Antibody variants against a bacterial cytoplasmic protein

The surface this antibody Fv covers on its target, a bacterial cytoplasmic protein, is mostly helical, with aromatic and aliphatic side chains lying among polar and positively charged ones. Every structure and effect on binding described here is a computed estimate, and none has been measured.

Target: MAKIGENVSALIDKTVDFMASSQAFREYLNKTPPRNVVPTEIPQENAQLYLQRLAYYRQLYRPQQEEK

Starting binder: VH: EVQLVQSGAEVKKPGSSVKVSCKASGYTFTDYLINWVRQAPGQGLEWMGEIVIEKDRAFYAQKFQGRVTITADKSTSTAYMELSSLRSEDTAVYYCARRDVDEYGISGMDYWGQGTTVTVSS VL: DIQMTQSPSSLSASVGDRVTITCRISENIYKYLAWYQQKPGKAPKLLIYAADKLEDGVPSRFSGSGSGTDFTLTISSLQPEDFATYYCQHHVGHLATFGQGTKLEIK

Predicted starting complex, target first:
Amino acid sequence: MAKIGENVSALIDKTVDFMASSQAFREYLNKTPPRNVVPTEIPQENAQLYLQRLAYYRQLYRPQQEEK
Amino acid sequence: EVQLVQSGAEVKKPGSSVKVSCKASGYTFTDYLINWVRQAPGQGLEWMGEIVIEKDRAFYAQKFQGRVTITADKSTSTAYMELSSLRSEDTAVYYCARRDVDEYGISGMDYWGQGTTVTVSS
Amino acid sequence: DIQMTQSPSSLSASVGDRVTITCRISENIYKYLAWYQQKPGKAPKLLIYAADKLEDGVPSRFSGSGSGTDFTLTISSLQPEDFATYYCQHHVGHLATFGQGTKLEIK
Repeated sequence: MAKIGENVSALIDKTVDFMASSQAFREYLNKTPPRNVVPTEIPQENAQLYLQRLAYYRQLYRPQQEEK
Repeated sequence: EVQLVQSGAEVKKPGSSVKVSCKASGYTFTDYLINWVRQAPGQGLEWMGEIVIEKDRAFYAQKFQGRVTITADKSTSTAYMELSSLRSEDTAVYYCARRDVDEYGISGMDYWGQGTTVTVSS
Repeated sequence: DIQMTQSPSSLSASVGDRVTITCRISENIYKYLAWYQQKPGKAPKLLIYAADKLEDGVPSRFSGSGSGTDFTLTISSLQPEDFATYYCQHHVGHLATFGQGTKLEIK
């Protein structure tokens, strides 16, 4: 379990990161409206991580938006 | 009828700069991204960066950060890539390519320019 | 940064053969992967996007599969015009990386 769980968690973390990056970039391109809804593919234990990464990428693309 | 037409071949000396143009036609220029990719003789494809035309915002590969500038002129539907402090290793064919990103984040470089050969020689 | 490794780096095959080329990625990139064909002296041509979706105008003998870290391009029955170099590429957000290429030679 520990080795398997660690590998799955690492893959989920990277997938969470890519999903957050993709959402923020699509918002930046005006291809989708801004959304704070956590995708259902993301396990509940990773929901907060997704939102933190989403905020990170939103600032990366639009630094001034985060001040307000 | 989508076309990307690039400027002609260039021969440059080390330490100089080159600016390659890429004129787009057959589509709404501001709806897409333009990417720049180079290929040294006998080598693979190397991504240099892209510009989000509508936002006038460029992103660069770390290797080229500080040496490459990607710009666009919306009024002429033309993108530009300028590479400075040229070295012999910069001898390559430089391509522009259009990139689409859909609402789900799916993407590809679907149309490419014909390439511009830049030769850097002393 | 994301590392992309194609296998094999080159291969020879006969007309009519089934050919597979693989792309291994250092990070899980879901399905954000494309395949390109490049013939000598020509610009690359998009074949496959989203790991498994065929670009319009590309012959149906080409197919892609995989997700995560392991991806495959398959040519079901090799034709003489398929002699080329093939590249995988990821593009997530504003970043892109190409694999080193696989040169396909016809015997």

H: and L: mark the binder's heavy and light chains, each numbered sequentially rather than by an antibody scheme. Residues without a prefix belong to the target. Each candidate is made from, and compared with, the reference, meaning the best design so far.

What happens to binding in the H:Tyr104Asp + L:Tyr30Phe + L:Gly93Thr variant? It is predicted to go up, and this candidate becomes the reference. In CDR-L1, L:Tyr30 has no lasting contact, whereas phenylalanine settles against Thr15, Phe18 and Met19, a largely nonpolar patch suited to an oily ring. In CDR-L3, threonine reaches Ser21 and Phe25, which glycine only grazes. Position H:104 brushes Arg26 either way, and H:Leu33 loses Phe25. The added packing plausibly helps, but the three mutations share the credit.

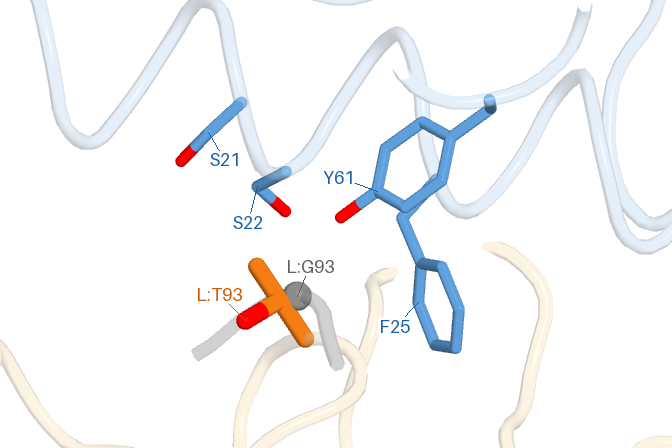
L:Gly93Thr beside Ser21, Ser22, Phe25 and Tyr61, with the old side chain gray, the new one orange and the target's residues blue. Dashes in these pictures mark polar contacts in a single prediction; the description keeps to bonds found in a majority of the models.

Could H:Arg57Ala + H:Val101Trp + L:His94Tyr boost predicted affinity for the target? No, it is predicted to reduce binding greatly. In the reference, H:Arg57 lies against Tyr28 and hydrogen-bonds to the backbone of Leu60 and Tyr61. H:Val101 meets Leu29 and forms a backbone hydrogen bond with Lys31, while L:His94 touches Phe25 and hydrogen-bonds to Tyr61. Alanine cannot replace arginine's bonds, and the larger rings may not fit, but this candidate cannot be placed reliably, so its contacts are unknown.

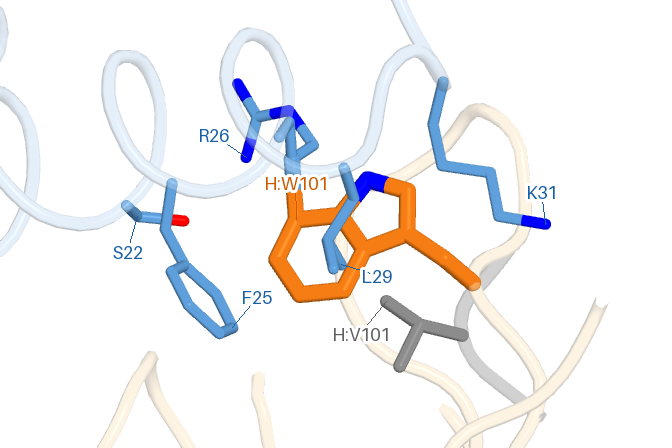
H:Val101Trp with Phe25, Arg26, Leu29 and Lys31.

Does H:Glu103Asp + H:Asp104Tyr + L:Thr93Gly make this a weaker binder? Yes, it is predicted to be much weaker. Before the change, H:Glu103 in CDR-H3 makes a backbone hydrogen bond with Arg26, H:Asp104 skims that arginine, and L:Thr93 rests on Ser21 and Phe25. No trustworthy binding position emerges afterward. Losing threonine's packing and an acid near arginine could both matter.

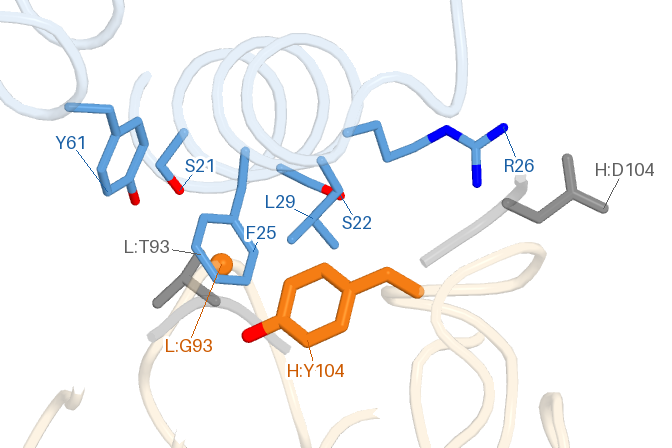
L:Thr93Gly and H:Asp104Tyr with Ser21, Phe25, Arg26 and Tyr61.

I need a binder at least as good as the reference, so does H:Val52Ile clear that bar? No, it is predicted to fall far short. In CDR-H2, valine touches Leu29, and isoleucine extends to Phe25 and Tyr28 as well. L:Thr93 gains a hydrogen bond to Ser21, but H:Phe59 comes away from Tyr28 and Tyr61, and H:Val101 loses its bond to Lys31. One extra methylene seems enough to unseat other contacts.

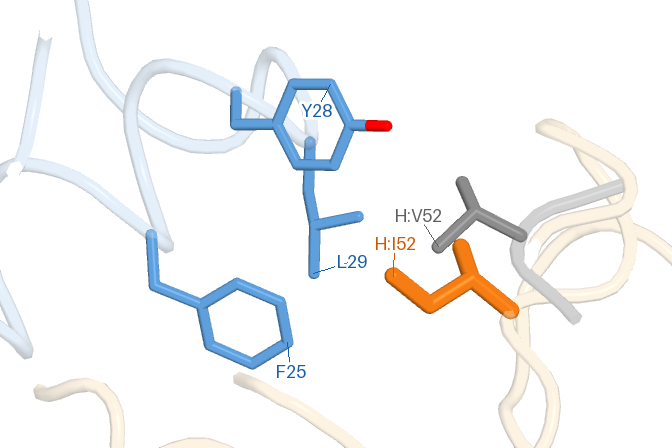
H:Val52Ile with Phe25, Tyr28 and Leu29.

What does L:Asn28Phe + L:Phe30His + L:Thr93Ile do to the interaction? It is expected to loosen it. The new L:Phe28 spreads over Leu11, Lys14, Thr15 and Phe18, where asparagine makes only glancing contact. The more polar L:His30 keeps Phe18 but gives up Thr15 and Met19, and L:Ile93 sits much as threonine does. H:Val101 gains Phe25 and H:Asp102 bonds to Arg26, yet H:Arg57 and H:Phe59 leave Tyr28 and the Lys31 bond disappears. The new packing apparently does not repay these losses.

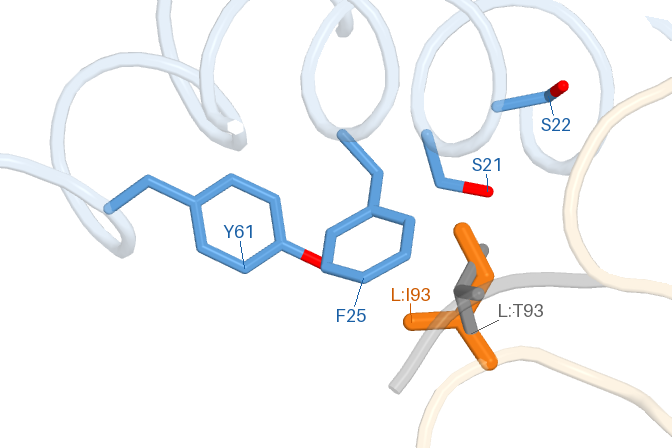
L:Thr93Ile with Ser21, Ser22, Phe25 and Tyr61.

Does L:His91Gln leave binding better or worse than in the reference? Better, by prediction, and this candidate takes over as the reference. Neither residue at this CDR-L3 position holds a steady contact with the target, so the contacts do not explain the gain. Glutamine might support the loop's shape from within.

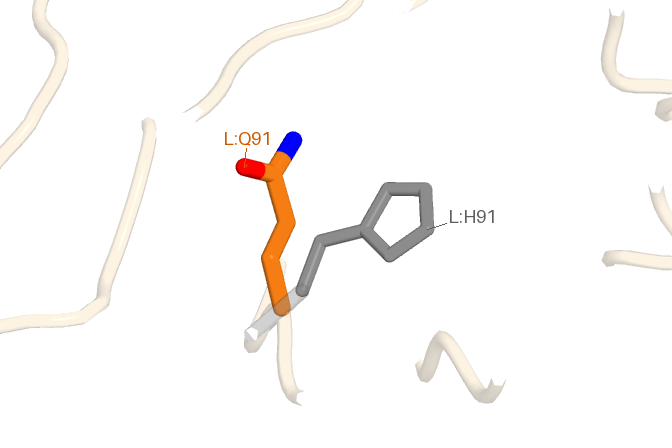
L:His91Gln, with no target residue close enough to be drawn.

What happens to binding with H:Gly105Glu? It is predicted to drop sharply. This CDR-H3 glycine just brushes Arg26, and glutamate finds no stable partner, despite its opposite charge. L:Phe30 loses Phe18, although L:Ile2 picks it up, H:Leu33 gains Phe25 and H:Val101 gains Arg26. The loop may need glycine's small size or backbone freedom.

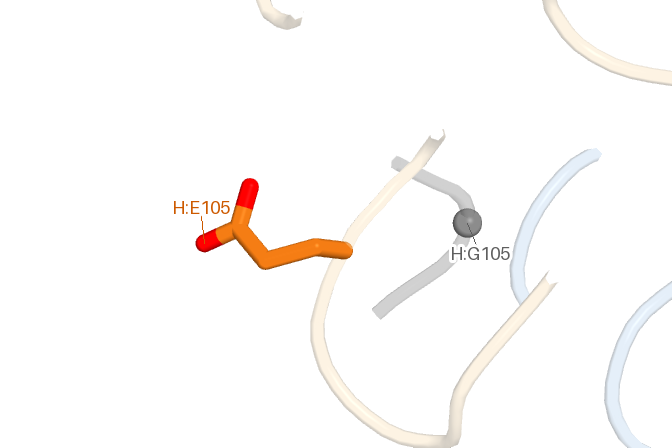
H:Gly105Glu, with the old binder laid onto the new pose and no target residue close enough to be drawn.

Could H:Asp102Glu + L:His94Leu raise predicted affinity? No, it likely lowers it substantially. Leucine still touches Tyr61, but it cannot make histidine's hydrogen bond there and no longer meets Phe25. Aspartate at H:102 grazes Arg26 and Lys31, glutamate only Arg26, and neighboring H:Val101 loses its Lys31 bond. The lost hydrogen bonds may outweigh fresh packing against Phe25 and Met19 elsewhere, though neither mutation can be blamed alone.

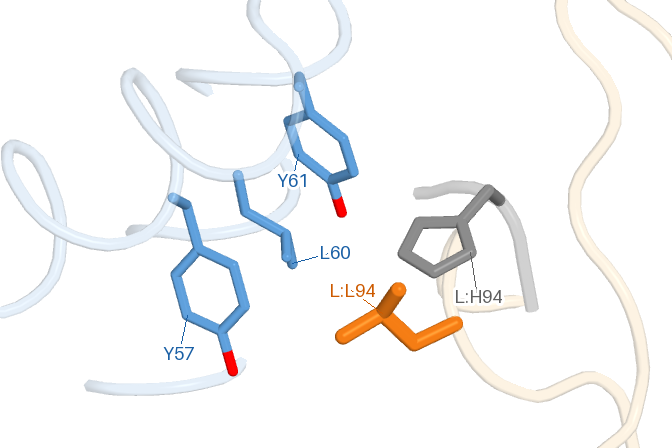
L:His94Leu with Tyr57, Leu60 and Tyr61, the old binder laid onto the new pose.

Does L:His90Leu weaken the binder? Yes, it is predicted to. This CDR-L3 histidine lies against Phe18, while leucine keeps no regular contact. L:Phe30 also slips off Phe18, even as L:Ile2 reaches it and H:Leu33 and H:Val52 reach Phe25. A flat ring may fit beside Phe18 better than a branched chain, however hydrophobic.

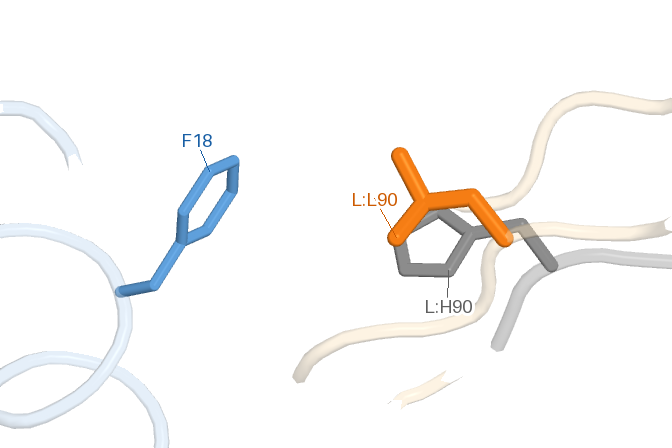
L:His90Leu with Phe18.

Does L:Phe30Tyr at least match the reference? No, its predicted binding falls short. Phenylalanine covers Thr15 and Phe18, whereas tyrosine here merely skims Glu41. The only chemical difference is a hydroxyl, which may be costly to accommodate on this patch. This isolated reversal suggests that L:Phe30 contributes to the first candidate's predicted gain.

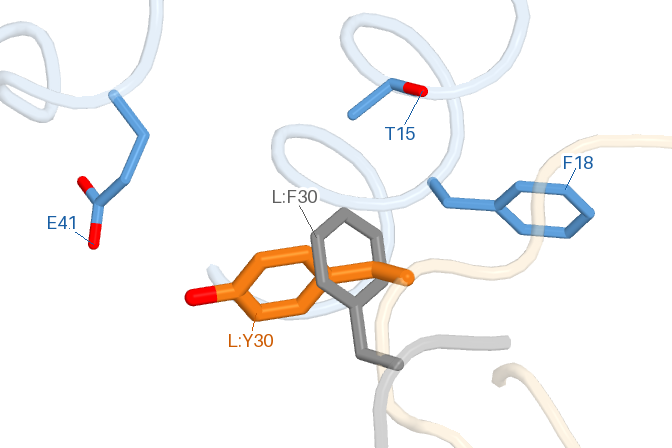
L:Phe30Tyr with Thr15, Phe18 and Glu41.

What does H:Arg99Asp + L:Phe30Val + L:Tyr32Asn do to the interaction? It loosens the modelled interaction a great deal. The smaller L:Val30 retains Phe18 but not Thr15, and L:Asn32 gives up tyrosine's contact with Phe18. In CDR-H3, the charge reversal at H:99 removes a faint touch on Phe25, while H:Glu103 gains Lys31. Stripping aromatic rings from around Phe18 is a plausible cause, though the charge change may also count.

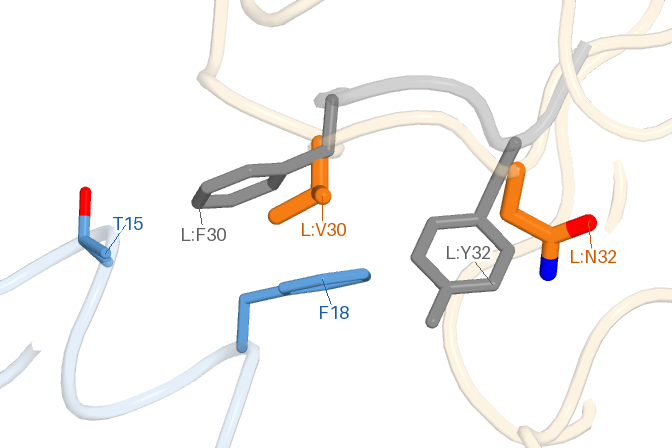
L:Phe30Val and L:Tyr32Asn with Thr15 and Phe18.

Is binding better or worse with H:Leu33Val + L:Tyr32Leu + L:Thr93Ser? It is predicted to be far worse. Shortening H:Leu33 in CDR-H1 removes its contact with Leu29. L:Leu32 still meets Phe18, though without a ring. L:Ser93 keeps threonine's partners and adds hydrogen bonds to Ser21 and the backbone of Ser21 and Ser22, while H:Val52 gains Phe25 and L:Phe30 gains Met19. Hydrogen bonds must compete with water, so they may not make up for reduced nonpolar bulk.

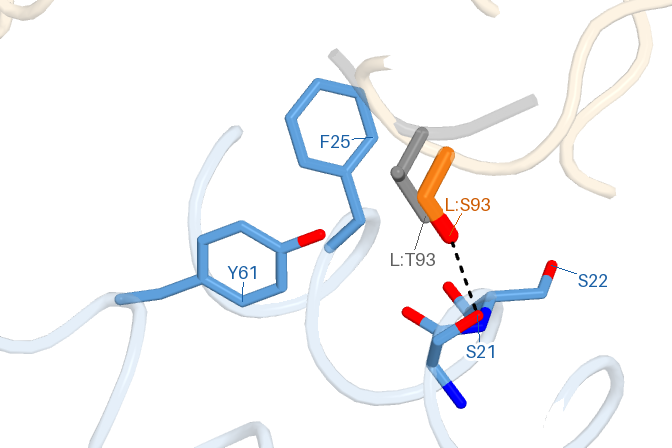
L:Thr93Ser with Ser21, Ser22, Phe25 and Tyr61.

What happens to binding in the H:Val52Met + L:Thr93Ser variant? It is expected to fall steeply. Methionine adds Tyr28 to valine's contact with Leu29. Serine keeps Phe25 and trades packing against Ser21 for a hydrogen bond, and L:Phe30 gains Met19. These contacts do not explain the drop, though it echoes the earlier result with a larger residue at H:52.

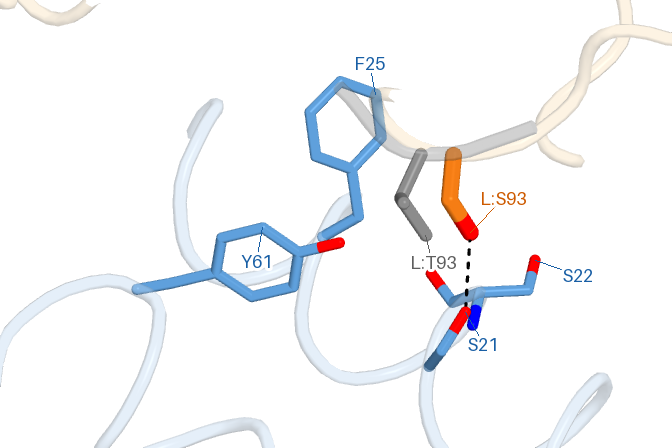
L:Thr93Ser with Ser21, Ser22, Phe25 and Tyr61.

Could H:Asp100Tyr + H:Gly108Ala boost predicted affinity? Yes, it likely does, and this candidate becomes the reference. Neither CDR-H3 position has a persistent target contact before or after, since the starting design's salt bridge from H:Asp100 to Lys31 has already lapsed. Elsewhere, L:Phe30 gains Met19 and L:Thr93 loses Phe25. A better-organized loop is conceivable, but the contacts give no clear reason.

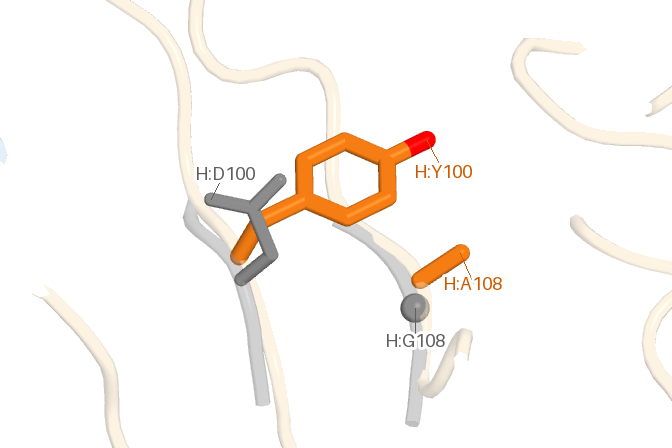
H:Asp100Tyr and H:Gly108Ala, with no target residue close enough to be drawn.

Does H:Val101Phe make this a weaker binder? Yes, it is expected to. Phenylalanine keeps Leu29 and leans on Lys31, but valine's backbone hydrogen bond with that lysine is gone. L:Thr93 regains Phe25 while L:Phe30 loses Met19. The bulky ring may shift the loop out of bonding position.

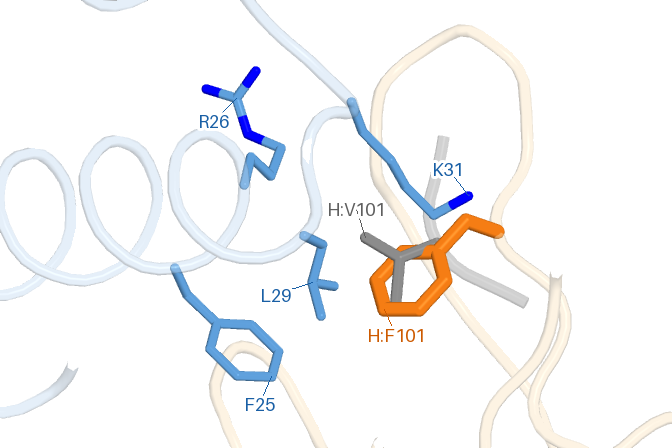
H:Val101Phe with Phe25, Arg26, Leu29 and Lys31.

Is H:Phe59Trp + L:Phe30Val at least as good as the reference? No, it is predicted to bind less well. In CDR-H2, phenylalanine touches both Tyr28 and Tyr61, but tryptophan keeps only Tyr61. L:Val30 hardly reaches Thr15, leaving Phe18 and Met19 behind. A new hydrogen bond from L:Asn28 to Thr15 and renewed contact between L:Thr93 and Phe25 seem insufficient to offset the lost packing.

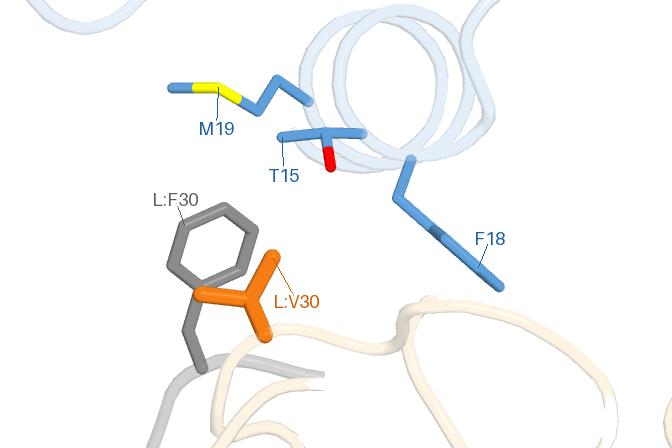
L:Phe30Val with Thr15, Phe18 and Met19.

What does H:Glu103Asp + L:Phe30Tyr + L:Thr93Gly do to the interaction? It is predicted to loosen it. H:Asp103 preserves the backbone bond with Arg26, and this time L:Tyr30 covers Thr15, Phe18 and Met19 and also reaches Glu41. Glycine gives up threonine's firm contact with Ser21, although H:Leu33 and H:Val52 gain Phe25 and L:His94 adds a backbone bond with Tyr61. The contacts offer little explanation, but tyrosine's hydroxyl and the missing threonine side chain could each carry a cost.

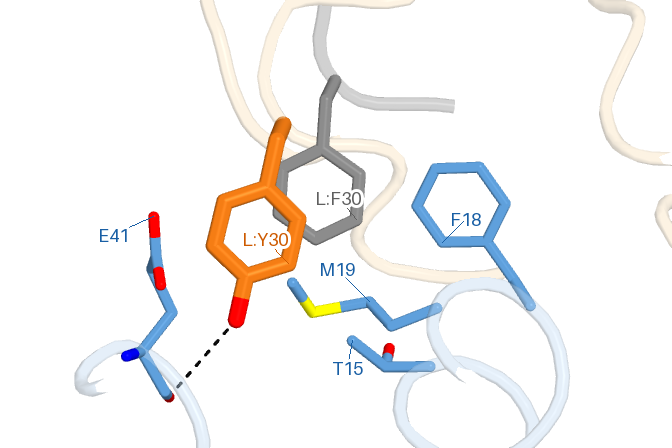
L:Phe30Tyr with Thr15, Phe18, Met19 and Glu41.

The best design overall carries H:Asp100Tyr + H:Tyr104Asp + H:Gly108Ala + L:Tyr30Phe + L:His91Gln + L:Gly93Thr. It is predicted to bind far better than the starting design, with moderate confidence in the modelled interface.

Final binder: VH: EVQLVQSGAEVKKPGSSVKVSCKASGYTFTDYLINWVRQAPGQGLEWMGEIVIEKDRAFYAQKFQGRVTITADKSTSTAYMELSSLRSEDTAVYYCARRYVDEDGISAMDYWGQGTTVTVSS VL: DIQMTQSPSSLSASVGDRVTITCRISENIFKYLAWYQQKPGKAPKLLIYAADKLEDGVPSRFSGSGSGTDFTLTISSLQPEDFATYYCQHQVTHLATFGQGTKLEIK

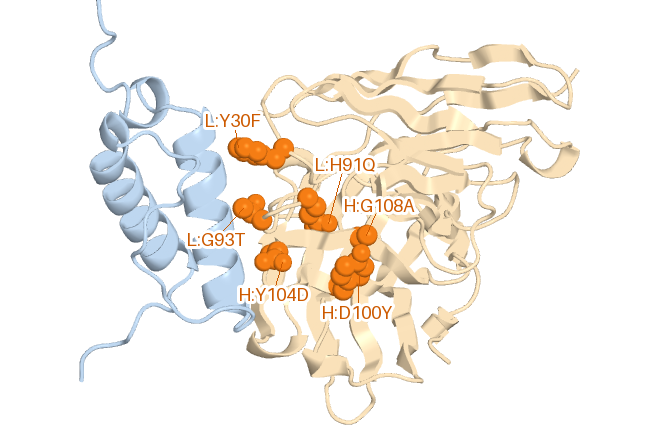
The whole final complex, with the target pale blue, the binder pale orange and the side chains that differ from the start as orange spheres.

On this target, the predictions favor rings and nonpolar side chains around Phe18. L:Phe30 spans Thr15, Phe18 and Met19, supported at Phe18 by L:Ile29, L:Tyr32, L:His90 and L:Val92, with L:Glu27 forming a salt bridge to Lys14 nearby. Phenylalanine over tyrosine at L:30 and histidine over leucine at L:90 both rest on single mutations. Threonine at L:93, against Ser21, and histidine at L:94, touching Phe25 and hydrogen-bonding to Tyr61, are favored only on evidence from combinations.

Around Leu29, the predictions favor aliphatic side chains of the existing size: H:Leu33, H:Val52 and H:Val101. H:Phe59 bridges Tyr28 and Tyr61, and hydrogen bonds involving backbone atoms link H:Lys55 to Tyr28, H:Arg57 to Leu60 and Tyr61, H:Val101 to Lys31, and H:Glu103 to Arg26. With little or no direct contact, L:Gln91, the H:Tyr100 and H:Ala108 pair, and H:Gly105 are also worth keeping.

The predictions argue against enlarging H:Val52 or H:Val101, putting glutamate at H:105, and removing rings from around Phe18. Added contacts alone are a poor guide, since several candidates gain them and are still predicted to bind more weakly.